Designing an antibody Fv against a Parcubacteria protein

A tyrosine stands out at this site, set in a target loop beside a helix that carries hydrophobic and positively charged side chains. The target is a glycosyl transferase family 3 N-terminal domain-containing protein from the Parcubacteria group.

Target sequence: MGHPFAKMFETALSKSTPTDNAVLTEAMRLLGKGYSPEEIFSVLERMSHGRLDDDETEILVEAVEEFETYRP

Starting Fv: VH: EVQLVESGGGLIQPGGSLRLSCSASEFSSGIIVETWVRQAPGKGLEWVSIIYHSGYTNYADSVKGRFSISRDDSRNTLYLQMNSLRAEDTAVYYCARDEIDPNSDDPDSDKEIWGQGTMVTVSS VL: QSALTQPPSASGSPGQSVTISCTGTRSVLGPLNFVSWYQQHPGKAPKLIISENSNRPSGVPARFSGSKSGNRASLTVSGLQTEDEADYYCSSYDVSLQTKVFGTGTKVTVL

In silico complex, binder last:
């Protein structure tokens, strides 16, 4: 995972709770700053695979699913 | 700290071309997104073009096929090549940079910087 | 249509409050969209004064506040001062256009 957004999303993941998805919030913040929805989606999707922690996986999958509605 | 300075504006006839430059006073150490935003006299702000950190670009429909954004990292300079200019392209053109430090979670570390603008007038 | 709409003008006396609305379709003001607000004095570049719906960047006076609910965002200037006389724009990402868009702009006059 070499993409610069991956570190930002890992940090957000560590702050996330079941009722407060900070990963999704960070993705939407980047989108609002003008970053590419496709680039954001690809990093989130990649991060959601192969994780040992079920809670982390759930948070990332939720972020991927919600963010997908902002792709063309 | 960081300042953006636009140049290259001027008076041009319809159908002509201009290249705008936007020089940054410091090199970026973070993730950047750079944009051109224009404002016709007495009118509101209109997004024109964007270049992402990855180098991919996007354009407003009104300028697609006529304008080209590019970045020269060695010169720390953003460009807007404007071809087939029309009267409705008359505006002050601003460059803007949004910069993120991926290693900081301090919201104050994010910076949004605008240049002073350069005037483009397209008139016969 | 995906435009962000603002009232063309608003006014108040020094010390009063002025609230500016920003409305649009779900593609620009959906539940997850972030809204920014910009202040622009005559002849100057826009300045970001609110980000992420309600965040006030360092150096922006506390009298500026933002909020968002439904498909409406609001900027409130409390304790209006003469230097607050300027044009104000909201901004958000438009999903259907895949671009950042600006509101129609509001001229605030201090009486």
């Amino acid at each position: 995972m070499g993409h610069p957004f991956a570190k930002m999303f890992e940090t957000a993941l560590s702050k996330s709770t079941p009722t407060d998805n900070a990963v999704l919030t960070e993705a939407m913040r980047l989108l609002g700053k003008g970053y590419s929805p496709e680039e954001i989606f690809s990093v989130l999707e990649r991060m959601s695979h192969g994780r040992l922690d079920d809670d982390e996986t759930e948070i990332l999958v939720e972020a991927v699913e919600e963010f997908e509605t902002y792709r063309p | 700290e960081v300042q953006l300075v636009e140049s290259g504006g001027g008076l041009i006839q319809p159908g002509g071309s201009l290249r705008l430059s936007c020089s940054a006073s410091e090199f970026s150490s973070g993730i950047i997104v750079e944009t051109w935003v224009r404002q016709a006299p007495g009118k509101g702000l209109e997004w024109v073009s964007i270049i992402y950190h990855s180098g991919y670009t996007n354009y407003a429909d009104s300028v697609k096929g006529r304008f080209s954004i590019s970045r020269d990292d060695s010169r720390n300079t953003l460009y807007l090549q404007m071809n087939s200019l029309r009267a409705e392209d008359t505006a002050v053109y601003y460059c803007a940079r949004d910069e993120i430090d991926p290693n900081s979670d301090d919201p104050d570390s994010d910076k949004e910087i605008w240049g002073q603008g350069t005037m483009v007038t397209v008139s016969s | 249509q995906s435009a962000l709409t603002q009232p063309p003008s608003a006014s108040g006396s020094p010390g009063q409050s002025v609230t500016i609305s920003c409305t649009g379709t779900r593609s620009v003001l959906g539940p997850l969209n972030f809204v920014s607000w910009y202040q622009q004095h005559p002849g100057k570049a826009p300045k970001l004064i609110i980000s992420e719906n309600s965040n006030r960047p360092s150096g922006v006076p506390a009298r500026f506040s933002g909020s968002k609910s439904g498909n409406r965002a609001s900027l409130t200037v409390s304790g209006l001062q003469t230097e607050d006389e300027a044009d104000y724009y909201c901004s958000s990402y438009d999903v259907s256009l895949q671009t950042k868009v600006f509101g129609t702009g509001t001229k605030v006059t201090v009486l």

All structures and binding changes here are computed predictions, with nothing measured at the bench. Residues are numbered sequentially along each chain, not by an antibody scheme. Each round edits the parent sequence, meaning the best design so far, and edits carry forward only where stated.

1. Is light-chain p.Tyr93Leu a favourable change for binding? Result: No, it is predicted to be unfavourable. In the parent sequence, this CDR-L3 tyrosine rests against target Leu31. The leucine variant has no reliable modelled pose, so its contacts are unknown. Perhaps a smaller, branched side chain cannot replace the ring's broad surface.

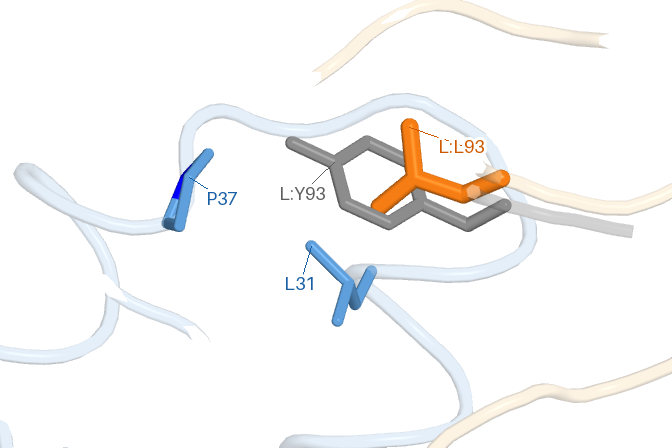
Light-chain p.Tyr93Leu is overlaid on the parent pose near target Leu31 and Pro37, with the old side chain gray, the new one orange and target residues blue. Throughout, dashed lines are the polar contacts of just the one model drawn; the text follows the consensus of the predictions, so the two can differ.

2. Does the heavy-chain p.His53Phe variant bind less or more avidly than the parent sequence? Result: Far more avidly, by prediction. The CDR-H2 histidine has no lasting contact, whereas phenylalanine lies against target His3 and Pro4. Heavy-chain Asp98 also gains contact with target Tyr35, and heavy-chain Pro102 with target Pro4. Engaging the target's N-terminal stretch probably helps. This variant becomes the parent sequence.

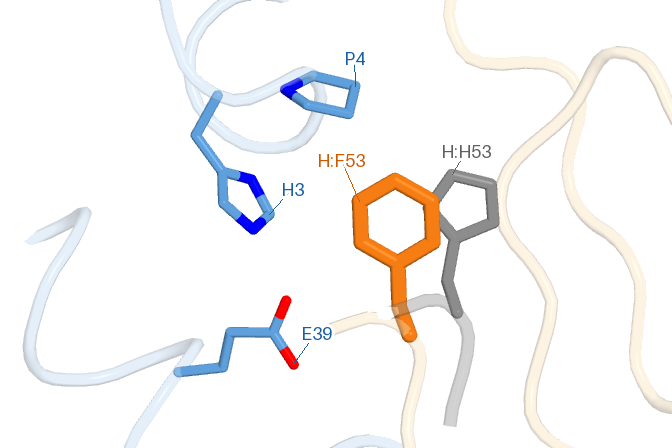
Heavy-chain p.His53Phe is shown with target His3, Pro4 and Glu39.

3. Is binding gained or reduced with light-chain p.Val95Thr? Result: Predicted binding is greatly reduced. Either side chain in CDR-L3 touches target Tyr70, but light-chain Tyr93 loses its hydrogen bond to that residue's backbone. Threonine keeps valine's shape while trading a methyl for a hydroxyl, which suggests that this spot prefers a nonpolar surface.

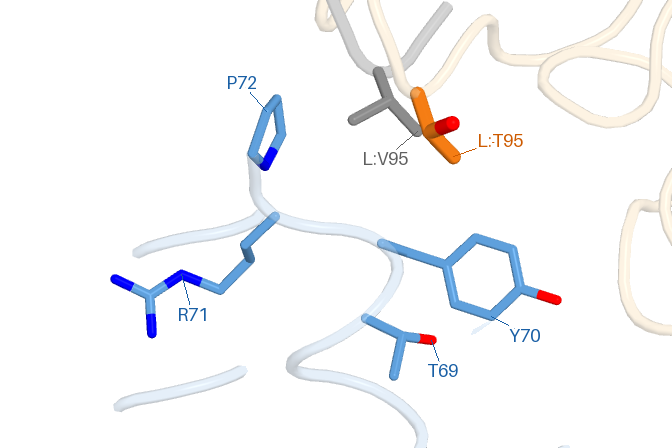
Light-chain p.Val95Thr is shown with target Thr69, Tyr70, Arg71 and Pro72.

4. Is heavy-chain p.Pro102Phe/light-chain p.Gly30Glu favourable for binding? Result: No, it is computed to be strongly unfavourable. Phenylalanine retains the CDR-H3 proline's contact with target Pro4 and Met8, and the CDR-L1 glutamate, like glycine, only grazes target Tyr70. However, heavy-chain Phe53 comes away from target His3 and Pro4. Replacing either proline or glycine can reshape a loop, so neither edit can be singled out.

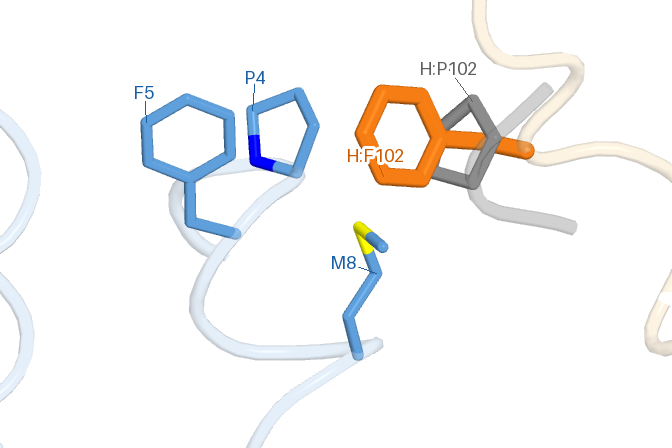
Heavy-chain p.Pro102Phe is shown with target Pro4, Phe5 and Met8.

5. Does heavy-chain p.Phe53Arg make the Fv bind less or more avidly? Result: About equally avidly in the prediction. Arginine keeps the contact with target Pro4, hydrogen-bonds to target His3 and adds a salt bridge to target Glu39. Polar interactions seem able to stand in for the ring's packing. The parent sequence keeps phenylalanine.

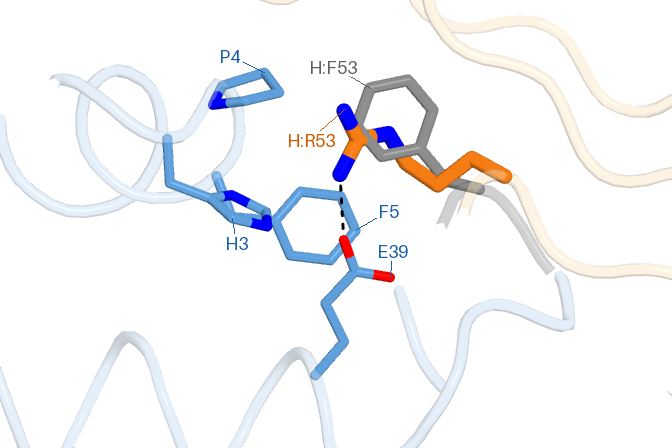
Heavy-chain p.Phe53Arg is shown with target His3, Pro4, Phe5 and Glu39.

6. Is binding gained or reduced with heavy-chain p.Ile31Leu/light-chain p.Glu52Trp? Result: Modelled binding is sharply reduced. The CDR-H1 isoleucine nestles against target Pro4, Phe5 and Tyr35, and the CDR-L2 glutamate lies against target Arg29. The variant cannot be placed with confidence. Altered branching, or a bulky ring replacing an acid, could each be responsible.

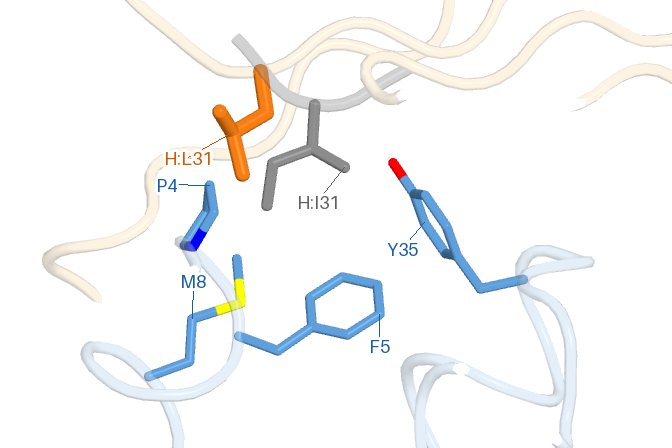
Heavy-chain p.Ile31Leu is shown with target Pro4, Phe5, Met8 and Tyr35.

7. Does heavy-chain p.Val33Thr favour binding? Result: No, it is predicted to be very unfavourable. This CDR-H1 valine meets target Gly34 and Tyr35, while threonine reaches only Tyr35. Heavy-chain Phe53 also loses touch with target His3. A likely cost is burying a hydroxyl without a partner to replace the water it gives up.

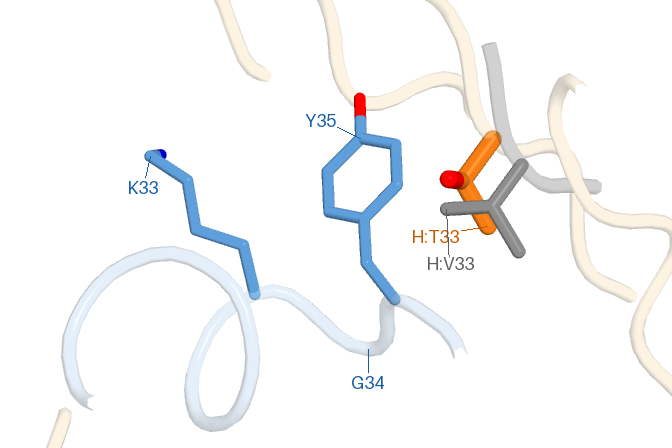
Heavy-chain p.Val33Thr is shown with target Lys33, Gly34 and Tyr35.

8. Does the heavy-chain p.Asp110Asn variant bind less or more avidly than the parent sequence? Result: Much less avidly, as modelled. The CDR-H3 aspartate forms a salt bridge with target Arg29, but asparagine holds no stable contact. The side chains are nearly the same size, so the missing negative charge is the likely cause, even though light-chain Glu52 now pairs with that arginine.

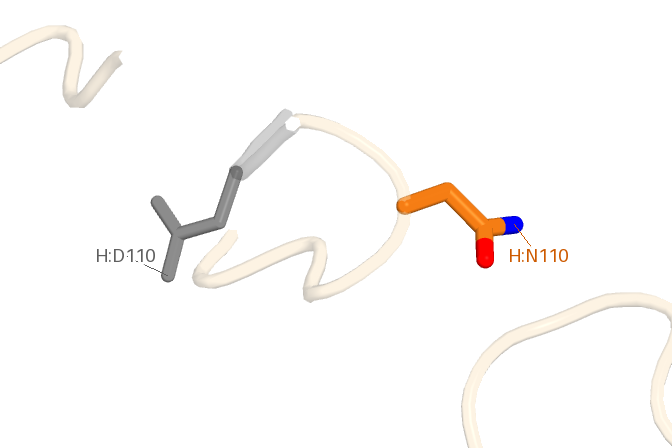
Heavy-chain p.Asp110Asn is shown with the parent overlaid on the new pose and no target residue near enough to draw.

9. Is binding gained or reduced with light-chain p.Leu32Ile? Result: Computed binding is reduced. The CDR-L1 leucine spans target Leu24, Met28 and Tyr70, with a backbone hydrogen bond to Tyr70. Isoleucine retains only Met28. Moving the branch closer to the backbone appears to spoil the fit across this hydrophobic patch.

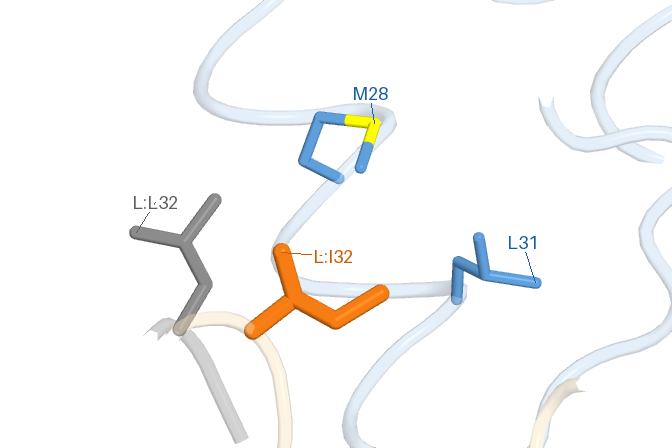
Light-chain p.Leu32Ile is shown near target Met28 and Leu31, with the parent overlaid on the new pose.

10. Is heavy-chain p.Ser54Arg/p.Asp98Ser a favourable change? Result: No, the prediction is unfavourable. Arginine in CDR-H2 touches target Glu39, as serine does. In CDR-H3, aspartate forms a salt bridge with target Lys33 and hydrogen-bonds to target Tyr35, while its replacement merely brushes them. Losing these polar interactions is a plausible cause, though the edits are not tested separately.

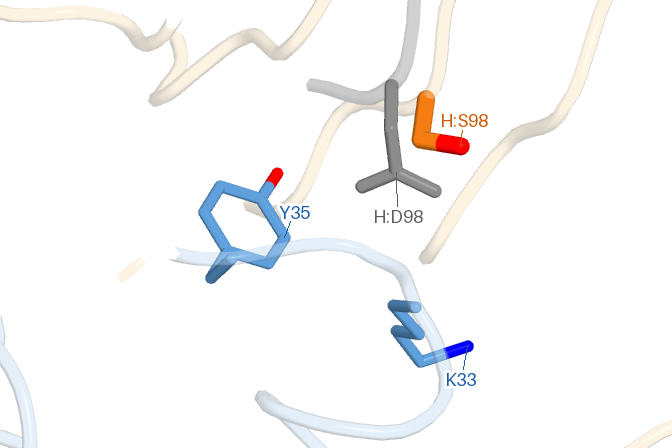
Heavy-chain p.Asp98Ser is shown with target Lys33 and Tyr35.

11. Does heavy-chain p.Ile100Val make the Fv bind less or more avidly? Result: It is expected to bind about equally avidly. Valine preserves this CDR-H3 position's contacts with target Met8, Lys33 and Tyr35, adding target Leu30 and a backbone hydrogen bond to Tyr35. Heavy-chain Asp98 loses a hydrogen bond to that tyrosine, so the changes may cancel. The parent sequence keeps isoleucine.

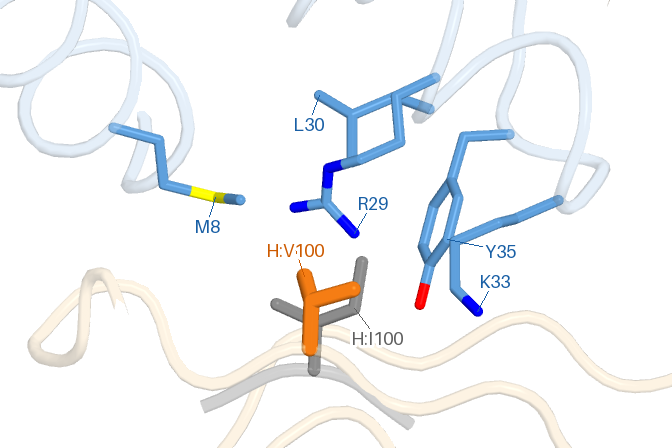
Heavy-chain p.Ile100Val is shown with target Met8, Arg29, Leu30, Lys33 and Tyr35.

12. Is binding gained or reduced with heavy-chain p.Asp110Trp? Result: Predicted binding falls steeply. Tryptophan removes the charge that pairs with target Arg29 and adds considerable bulk, and no dependable pose emerges. Taken with the asparagine variant, this points to a need for an acidic side chain here.

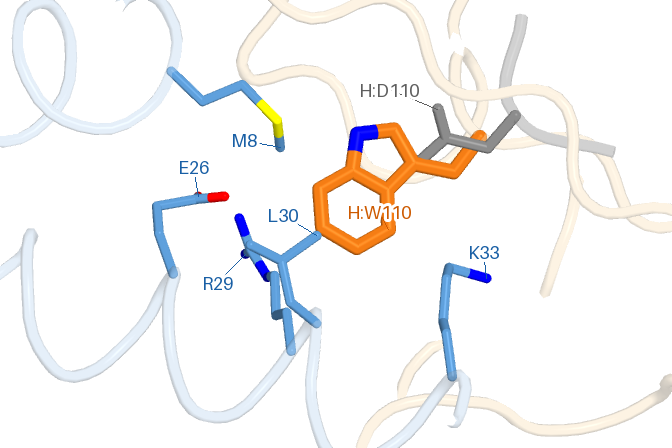
Heavy-chain p.Asp110Trp is shown with target Met8, Glu26, Arg29, Leu30 and Lys33.

13. Is heavy-chain p.Ser54Gly favourable for binding? Result: No, it is modelled as highly unfavourable. Serine touches target Glu39, whereas glycine makes no persistent contact, and heavy-chain Asp98 loses its packing and hydrogen bonding with target Tyr35. Glycine's flexibility may loosen CDR-H2 and shift how the heavy chain sits.

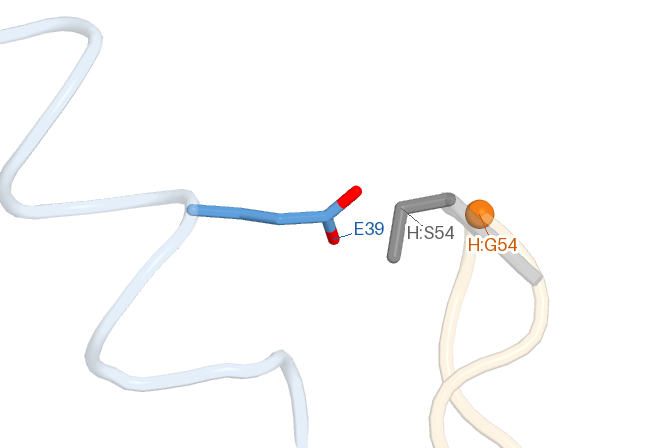
Heavy-chain p.Ser54Gly is shown with target Glu39.

14. Does heavy-chain p.Ile31Leu alone make the Fv bind less or more avidly? Result: Far less avidly, by prediction. Leucine gives up the packing against target Pro4, Phe5 and Tyr35 and the backbone hydrogen bond to Tyr35, and just skims target Met8. The site seems to need branching at the beta carbon. This edit could account for round 6 by itself, leaving the effect of that round's light-chain tryptophan unknown.

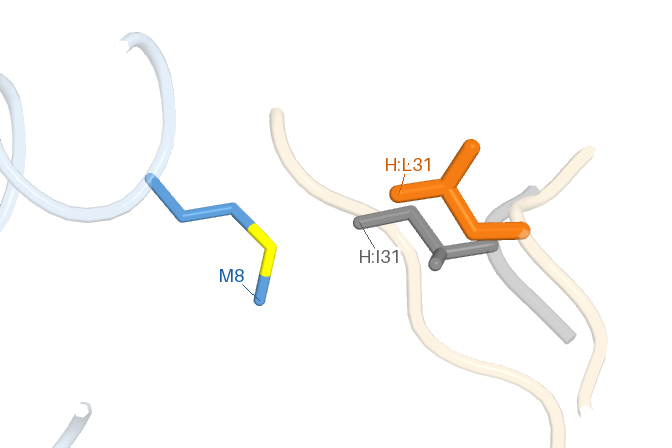
Heavy-chain p.Ile31Leu is shown near target Met8, with the parent overlaid on the new pose.

15. Is binding gained or reduced with light-chain p.Phe34Tyr? Result: Computed binding is greatly reduced. The CDR-L1 phenylalanine lies along a target helix at Thr25, Met28 and Arg29. The added hydroxyl may lack room or a polar partner, but without a trustworthy pose for the variant, contacts cannot confirm this.

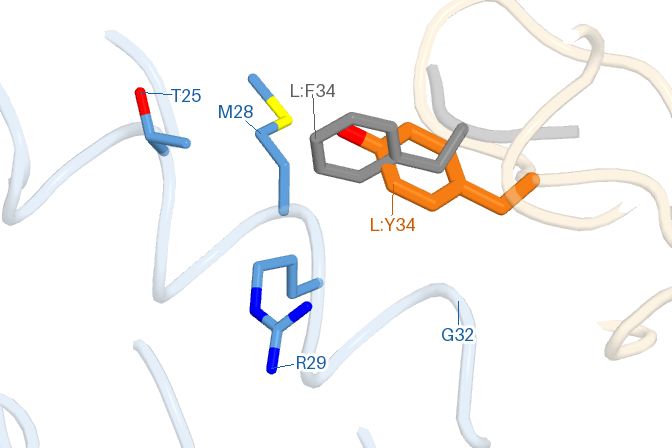
Light-chain p.Phe34Tyr is shown with target Thr25, Met28, Arg29 and Gly32.

16. Is heavy-chain p.Ile31Val a favourable change? Result: Yes, it is predicted to be favourable. Valine keeps isoleucine's packing against target Pro4, Phe5 and Tyr35 and its backbone hydrogen bond, while heavy-chain Ser54 gains a backbone hydrogen bond to target Glu39. Unlike leucine, valine is beta-branched, and its smaller size may let neighbouring loops settle. This variant becomes the parent sequence.

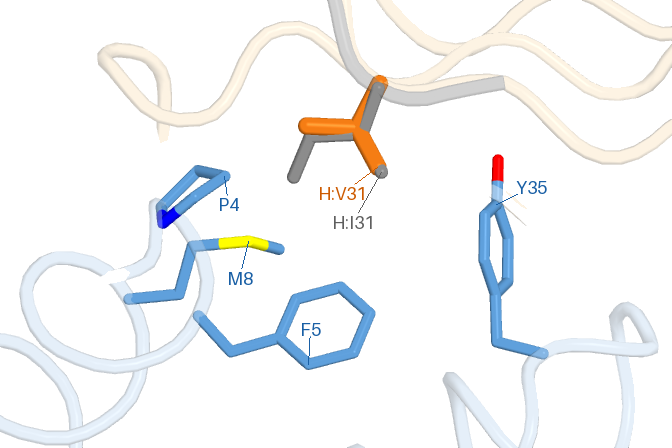
Heavy-chain p.Ile31Val is shown with target Pro4, Phe5, Met8 and Tyr35.

17. Does the heavy-chain p.Tyr52Asp/light-chain p.Asn55Lys variant bind less or more avidly than the parent sequence? Result: More avidly, as modelled. The CDR-H2 tyrosine leans on target Tyr35 and Ser36, while aspartate keeps Tyr35 and hydrogen-bonds to the Ser36 backbone. Heavy-chain Phe53 and Tyr56 gain contact with target Tyr35, although heavy-chain Ser54 leaves target Glu39. Neither CDR-L2 side chain contacts the target consistently. The smaller aspartate may make room for nearby rings, but neither edit is isolated. Both carry forward.

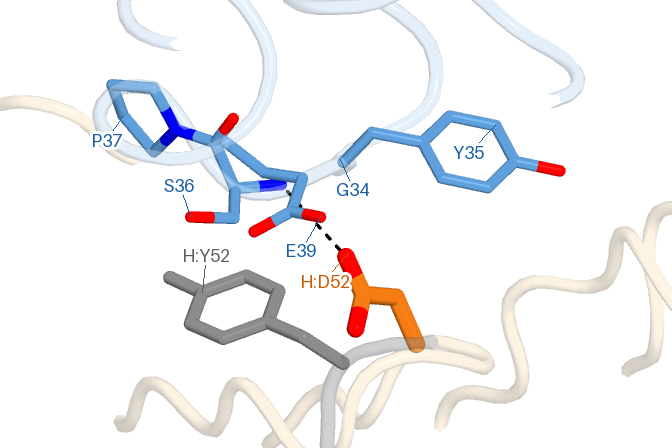
Heavy-chain p.Tyr52Asp is shown with target Gly34, Tyr35, Ser36, Pro37 and Glu39.

The best design overall combines heavy-chain p.Ile31Val/p.Tyr52Asp/p.His53Phe with light-chain p.Asn55Lys. Its interface is modelled with confidence, and it is predicted to bind far better than the starting Fv.

Final Fv: VH: EVQLVESGGGLIQPGGSLRLSCSASEFSSGVIVETWVRQAPGKGLEWVSIIDFSGYTNYADSVKGRFSISRDDSRNTLYLQMNSLRAEDTAVYYCARDEIDPNSDDPDSDKEIWGQGTMVTVSS VL: QSALTQPPSASGSPGQSVTISCTGTRSVLGPLNFVSWYQQHPGKAPKLIISENSKRPSGVPARFSGSKSGNRASLTVSGLQTEDEADYYCSSYDVSLQTKVFGTGTKVTVL

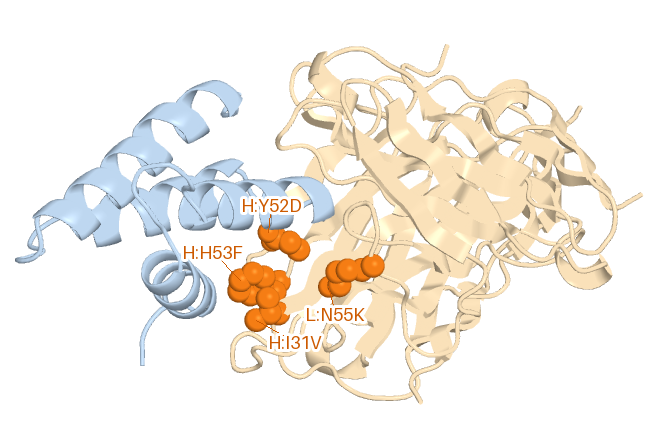
The whole final complex shows the target in pale blue, the binder in pale orange and side chains that differ from the start as orange spheres.

The predictions favour a heavy chain that surrounds target Tyr35 and reaches target Pro4. That calls for a beta-branched residue at heavy-chain 31, preferably valine, nonpolar valine at 33, and isoleucine or valine at 100. Phenylalanine and arginine serve about equally at heavy-chain 53. Heavy-chain Asp52 is supported only in combination with light-chain Lys55.

Along the adjacent target helix, they favour acids facing target Arg29 and Lys33, most clearly heavy-chain Asp110 and probably heavy-chain Asp98. Light-chain Leu32, Phe34, Tyr93 and Val95 supply aliphatic and aromatic surfaces for the patch around target Leu24, Met28, Leu31 and Tyr70.

They disfavour added hydroxyls at heavy-chain 33 and light-chain 34 and 95, leucine at heavy-chain 31 or light-chain 93, isoleucine at light-chain 32, glycine at heavy-chain 54, and loss of charge at heavy-chain 110. Against this target, even a shifted branch or a single hydroxyl can carry a large predicted cost.